Researcher: The target is glutaredoxin from Myxococcota, possibly just one domain of it: MKLALYKYDTCGYCARVLRTIRSMGLEDRIELRDVLRDPARREELFEARGRGTVPVLRIEDDAGAVRWMGESRDIVTWLETTFG
The starting antibody Fv, numbered sequentially along its heavy (H:) and light (L:) chains, is: VH: QVQLQQSDAELVKPGASVKISCKASGYTYTNIALHWVKQKPEQGLEWIGYIQISKGNTKYNEKFKGKATLTADKSSSTAYMQLNSLTSEDSAVYFCKMGMKDYWGQGTTLTVSS VL: DIVMTQSQKFMSTSLGNRVSVTCKASQNVILWLAWFQQKPGQSPKTLIYSATTRQSGVPDRFTGSGSGTDFTLTINNVQSEDLAEYFCQQQYNVPLTFGGGTKLEIK

Computed backbone of the complex, before any changes:
Amino acid sequence: MKLALYKYDTCGYCARVLRTIRSMGLEDRIELRDVLRDPARREELFEARGRGTVPVLRIEDDAGAVRWMGESRDIVTWLETTFG
Amino acid sequence: QVQLQQSDAELVKPGASVKISCKASGYTYTNIALHWVKQKPEQGLEWIGYIQISKGNTKYNEKFKGKATLTADKSSSTAYMQLNSLTSEDSAVYFCKMGMKDYWGQGTTLTVSS
Amino acid sequence: DIVMTQSQKFMSTSLGNRVSVTCKASQNVILWLAWFQQKPGQSPKTLIYSATTRQSGVPDRFTGSGSGTDFTLTINNVQSEDLAEYFCQQQYNVPLTFGGGTKLEIK
């Protein structure tokens, strides 16, 4: 299972998710993709989601199927349920 | 090389429904959002919503909920927009659009006339 | 909804001049701003996306600048083919709202 979080450094809702990642020790399991510093990440987020809002967690399962989860609250709940 | 081909212009009576199509070709990704935009004569552009073609997930501008229904056929790479309960206010050119860069459809003119 | 305002509805200029079209967002849209050109009877065409990135095939006399809430499309060395209407759109949050447009006339 591959995980990536789309974020930027001053995003308040992203900070909520990042705090959860740190508290659960998941830093090495989740790739961070910065949508302000990396134009390619900005473009791929919009293509898949139809909008630029972050945070977004990209979840790729072992079969290669991809899920795009928005809303910081839902992401935190998913992380706590999955890894808790 | 990506092309968006829309269905032909429509002339319809008030109260009817219409279904406009947008066929995508020349791209390699199937998990993308396709957007719909309305342009009335001498007026600005309005975003209607998007649909993710592969999964069928939609997001609507609240102004168009109940007016527009977005669907897709993944096997043909075709998106559809149905407009219900047509009035003269629905007379416009409707565009489909993909991505933040380029790829606008040619537009479909809808004329609602009594 | 994020309101996009283009304060100039009409602008008139001469060949070779520089013009600037402005767009103001009611909320921070960061870099999620696109500029479109629409010539009479045609579909819109993307000029600039991500506030400053020029679309492939767009002449370098078109430049985008700004971030956050204040954005500018600058056209240097205006050409006759630049007769068009110019729209901004924020691509940050739904609904993905457009500005009201700026019609550029060439004397």

Modeller: Every structure and effect here comes from computational prediction, with no lab measurement behind it.

Researcher: Is L:N93D, in CDR-L3, predicted to improve on the starting design?

Modeller: Yes, it is an improvement. The asparagine rests against the target's T53. Aspartate keeps that contact and adds a salt bridge to the target's R51, although H:H35 loses touch with F46. A negative charge of similar size probably suits this positively charged loop. The mutant becomes the incumbent.

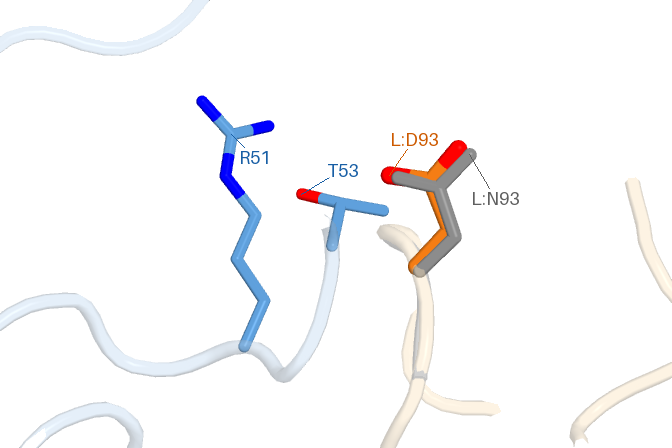
L:N93D beside R51 and T53, with the old side chain gray, the new one orange and target residues blue. Only one of the repeated predictions is pictured each time, with dashes for its possible hydrogen bonds; the text counts only contacts that most of the models share.

Researcher: Should H:M100N, in CDR-H3, bind worse than the incumbent?

Modeller: Yes, much worse in the prediction. Both side chains lie against E43 and F46 on the target's helix, and L:W32 even gains a hydrogen bond to the G52 backbone. A short, polar amide is presumably a poorer cover for the F46 ring than flexible, nonpolar methionine.

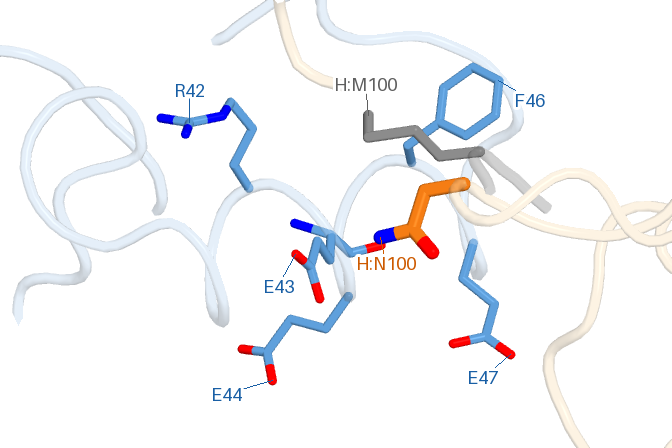
H:M100N with target residues R42, E43, F46 and E47.

Researcher: How would you describe the impact of L:S50R, in CDR-L2?

Modeller: Most likely negative for predicted binding. Serine sits against R42 and hydrogen-bonds to it. Arginine gives that up, reaching P39 and forming a salt bridge with E43. Some heavy-chain contacts appear, but L:I30 loses Y8 and L36, and L:L31 also loses L36. The new charge pair apparently cannot repay those losses.

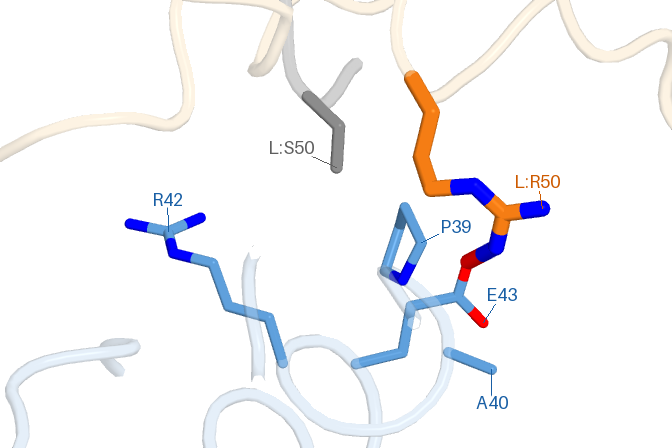
L:S50R with target residues P39, R42 and E43.

Researcher: Is H:I32K, in CDR-H1, expected to bind worse?

Modeller: Yes, far worse. Isoleucine only grazes E47. Lysine forms a salt bridge with E43, but the binder shifts on the target. The backbone hydrogen bond between H:A33 and E47 goes, as do the bond from H:Y50 to the R49 backbone and the contact of H:H35 with G50. The backbone of L:Q91 gains a bond to R42, yet the heavy chain seems less well seated.

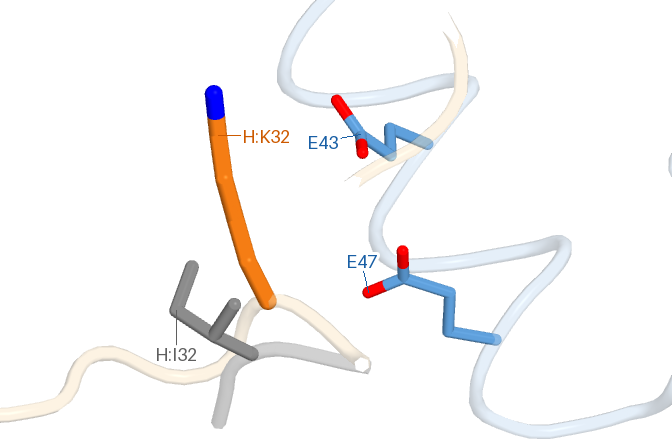
H:I32K near target residues E43 and E47, with the old binder laid onto the new pose.

Researcher: Tell me whether H:M100W leaves predicted binding better or worse.

Modeller: Much worse. Methionine fits against E43 and F46, whereas the tryptophan mutant cannot be placed reliably, so its contacts are unknown. Taken with the asparagine result, this suggests the site needs a side chain that is both nonpolar and slender.

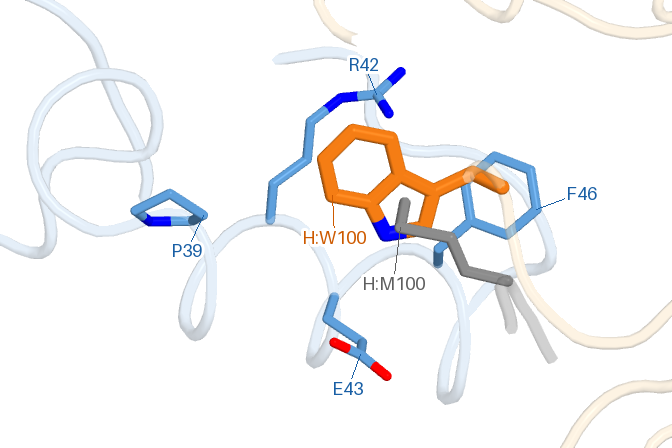
H:M100W with target residues R42, E43 and F46.

Researcher: Is L:W32F, in CDR-L1, a predicted improvement on the incumbent?

Modeller: Yes. Phenylalanine touches V35, R42 and G52, just as tryptophan does. Around it, H:H35 regains F46, L:L31 reaches R42, and the backbone of H:M100 hydrogen-bonds to E47. The smaller, wholly nonpolar ring may let its neighbours settle closer. This mutant, which retains L:N93D, is the new incumbent.

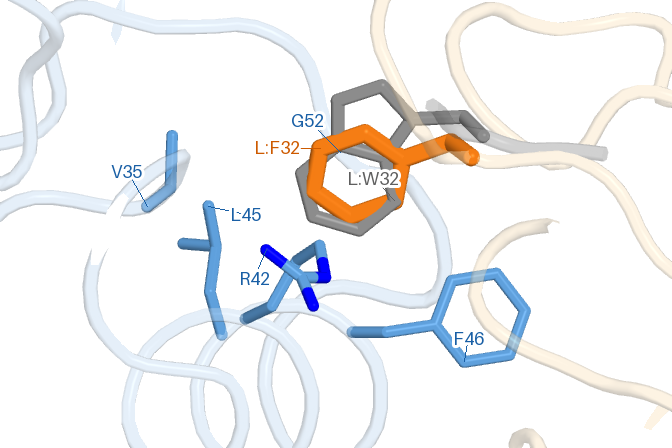
L:W32F with target residues V35, R42, F46 and G52.

Researcher: Should we expect H:Q52I, in CDR-H2, to bind worse?

Modeller: No, it is predicted to bind better. Glutamine hydrogen-bonds to the A48 backbone, while isoleucine hardly reaches that residue. The gains lie elsewhere: H:I32 now leans on E47, and both L:D93 and the backbone of L:Y92 hydrogen-bond to T53. Meanwhile H:M100 loses its backbone bond to E47, and L:D93 its packing against T53. The benefit looks indirect, perhaps from a slightly different seating. This mutation joins the incumbent.

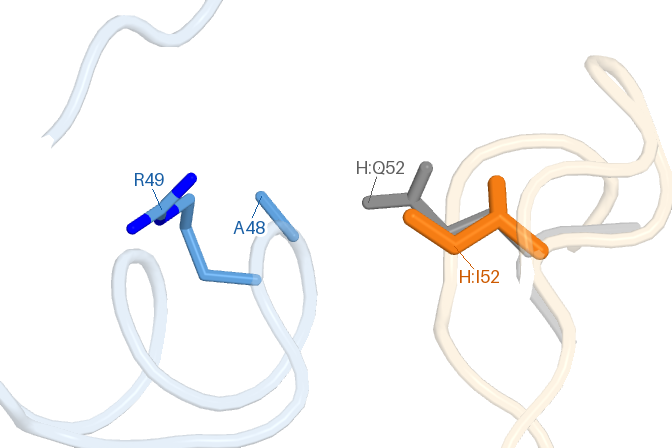
H:Q52I with target residues A48 and R49.

Researcher: What is the predicted impact of L:F32Y?

Modeller: Strongly negative, most likely. Tyrosine keeps R42 and G52, trades V35 for L36, and hydrogen-bonds to the G52 backbone. Further away, H:I32 loses E47 and L:V94 loses R51. The added hydroxyl may reposition the ring at the expense of the wider fit. Of the three aromatics, the one with no polar group fares best.

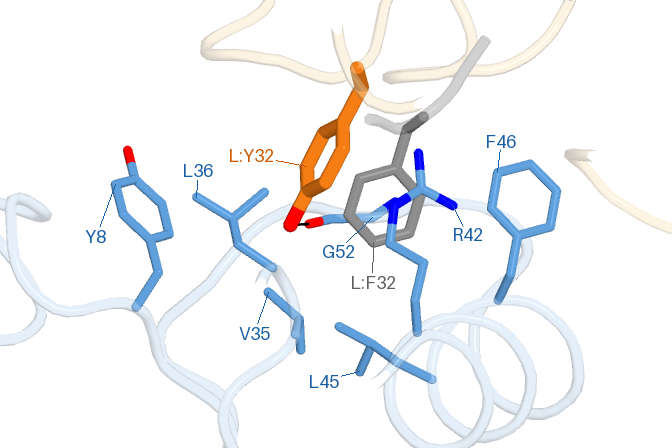
L:F32Y with target residues V35, L36, R42 and G52.

Researcher: Is L:T52S, in CDR-L2, going to bind worse?

Modeller: No, the prediction is about equal. Neither threonine nor serine makes a lasting contact with the target, so removing a methyl group probably changes little. The incumbent stays.

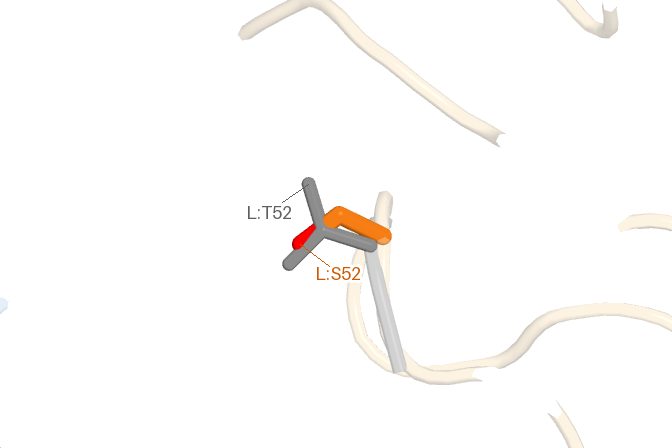
L:T52S, with no target residue near enough to be drawn.

Researcher: Tell me whether L:Q91Y, in CDR-L3, makes predicted binding better or worse.

Modeller: Far worse. Glutamine lies against F46, and its backbone hydrogen-bonds to that of G52. With tyrosine, no dependable binding arrangement emerges. A bulky ring may not fit where several binder residues already surround F46, but there are no contacts to confirm that.

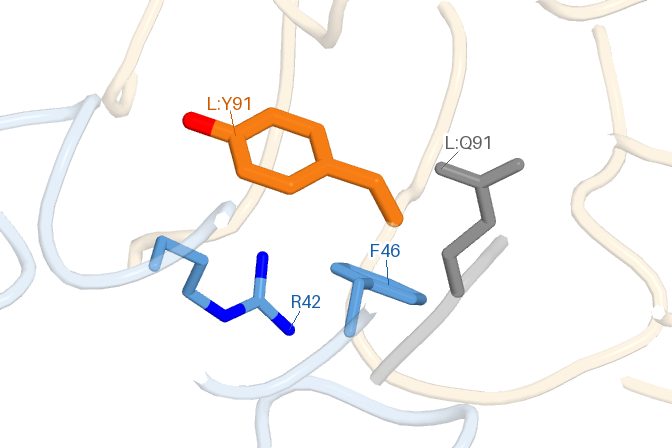
L:Q91Y with target residues R42 and F46.

Researcher: Does the prediction make L:Q55N, in CDR-L2, an improvement?

Modeller: No, it is roughly equal. Neither amide engages the target consistently, so shortening the side chain appears harmless and unhelpful alike. It is not carried forward.

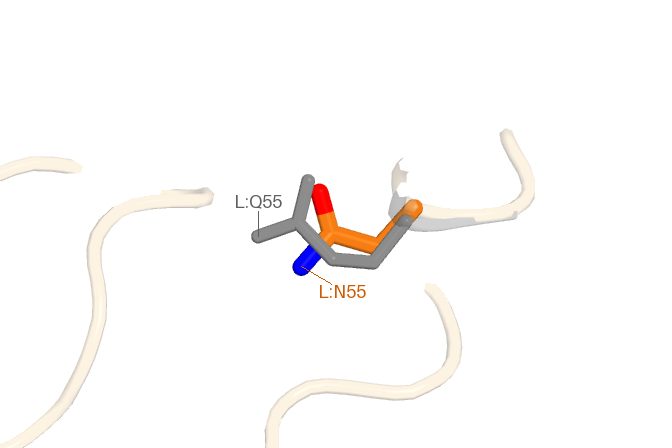
L:Q55N, which has no target residue close enough to show.

Researcher: Should H:I32K bind worse when made in the present incumbent?

Modeller: Yes, it is again predicted to be far worse. Isoleucine now sits against E47, and lysine does too, without forming a salt bridge. The contacts do not explain the drop, but lysine fares badly in both backgrounds despite the acidic residues nearby.

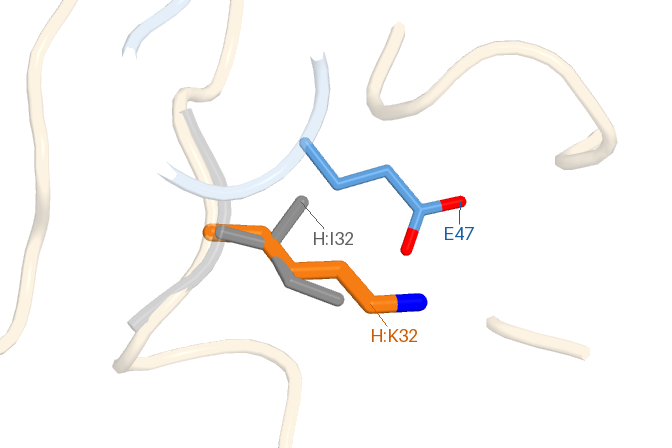
H:I32K with target residue E47.

Researcher: How would you describe the impact of L:I30L, in CDR-L1?

Modeller: Most likely negligible in the model. Leucine covers Y8 and L36 as isoleucine does, so this hydrophobic patch seems to accept either shape. L:Y92 and L:D93 each give up a hydrogen bond to T53, with L:D93 resting against it instead, at no evident net cost. The incumbent keeps isoleucine.

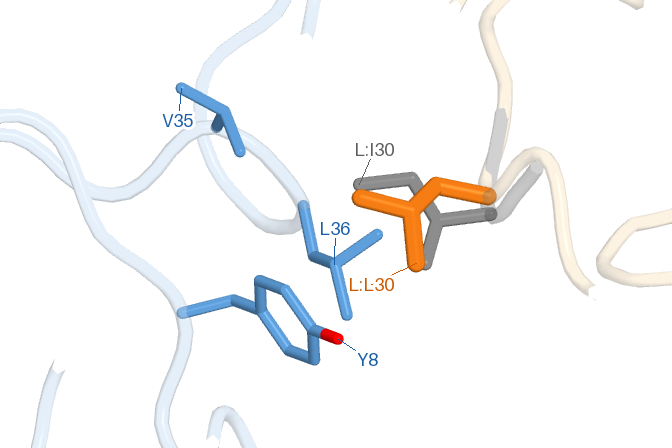
L:I30L with target residues Y8, V35 and L36.

Researcher: Is L:Y92L, in CDR-L3, expected to bind worse?

Modeller: Yes, by a wide margin. Leucine preserves the backbone hydrogen bonds to G52 and T53, but where tyrosine lies against both residues, it covers only G52. H:I32 also loses E47 and L:V94 loses R51, though L:S50 gains packing against R42. The broad ring probably supports this loop in a way backbone bonds alone cannot.

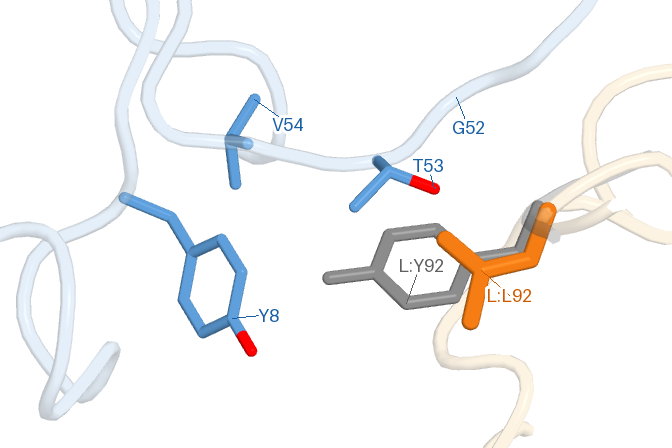
L:Y92L with target residues Y8, G52 and T53.

Researcher: Tell me whether H:I32L leaves predicted binding better or worse.

Modeller: Much worse. Isoleucine sits firmly against E47, while leucine only brushes it. L:Y92 and L:D93 each lose a hydrogen bond to T53, but that also happens harmlessly with L:I30L, so it is a weak explanation. Since both lysine and leucine fare badly, isoleucine's branch next to the backbone may matter, perhaps by shaping CDR-H1.

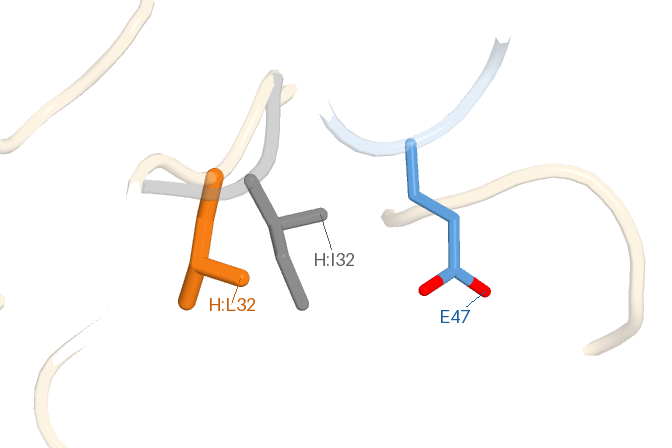
H:I32L with target residue E47.

Researcher: Which design is best overall?

Modeller: The incumbent carrying L:N93D, L:W32F and H:Q52I. It has a confidently modelled interface and is predicted to bind far better than the starting design.

Its sequence is: VH: QVQLQQSDAELVKPGASVKISCKASGYTYTNIALHWVKQKPEQGLEWIGYIIISKGNTKYNEKFKGKATLTADKSSSTAYMQLNSLTSEDSAVYFCKMGMKDYWGQGTTLTVSS VL: DIVMTQSQKFMSTSLGNRVSVTCKASQNVILFLAWFQQKPGQSPKTLIYSATTRQSGVPDRFTGSGSGTDFTLTINNVQSEDLAEYFCQQQYDVPLTFGGGTKLEIK

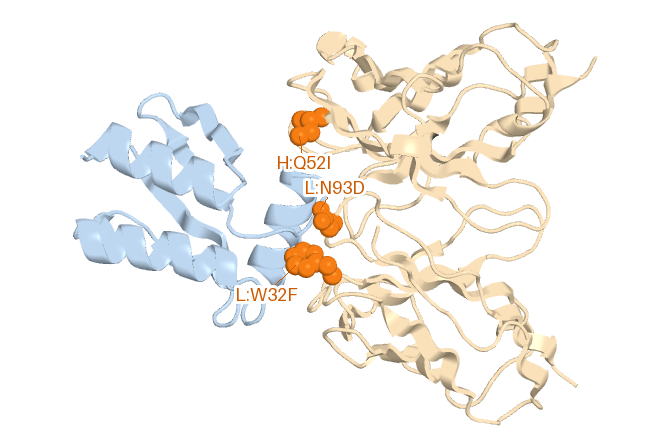
The final complex, with the target pale blue, the binder pale orange and side chains that differ from the start as orange spheres.

Researcher: What does this target want from a binder?

Modeller: The predictions favor a close fit over the target's R42 to R49 helix and the following loop through T53. F46 is central, surrounded by H:H35, H:M100, L:Q91 and L:L96, with methionine favored at H:100 and glutamine at L:91. Backbone hydrogen bonds tie H:A33 to E47, and L:Q91 and L:Y92 to the loop, while H:Y50 bonds to R49 and R51.

They favor phenylalanine at L:32 against V35, R42 and G52, tyrosine at L:92 over G52 and T53, and isoleucine at H:32 and H:52. Either isoleucine or leucine serves at L:30, over Y8 and L36. Among polar contacts, the best design keeps L:S50 bonded to R42 and H:K101 paired with E43. Aspartate is favored at L:93, although it ends up hydrogen-bonding to T53 without its initial salt bridge to R51.

The predictions argue against bulky rings at H:100 or L:91, a short polar residue at H:100, a hydroxyl on the L:32 ring, leucine at H:32 or L:92, and long positive side chains at H:32 or L:50. An extra salt bridge or hydrogen bond is no predicted gain when the surrounding fit suffers.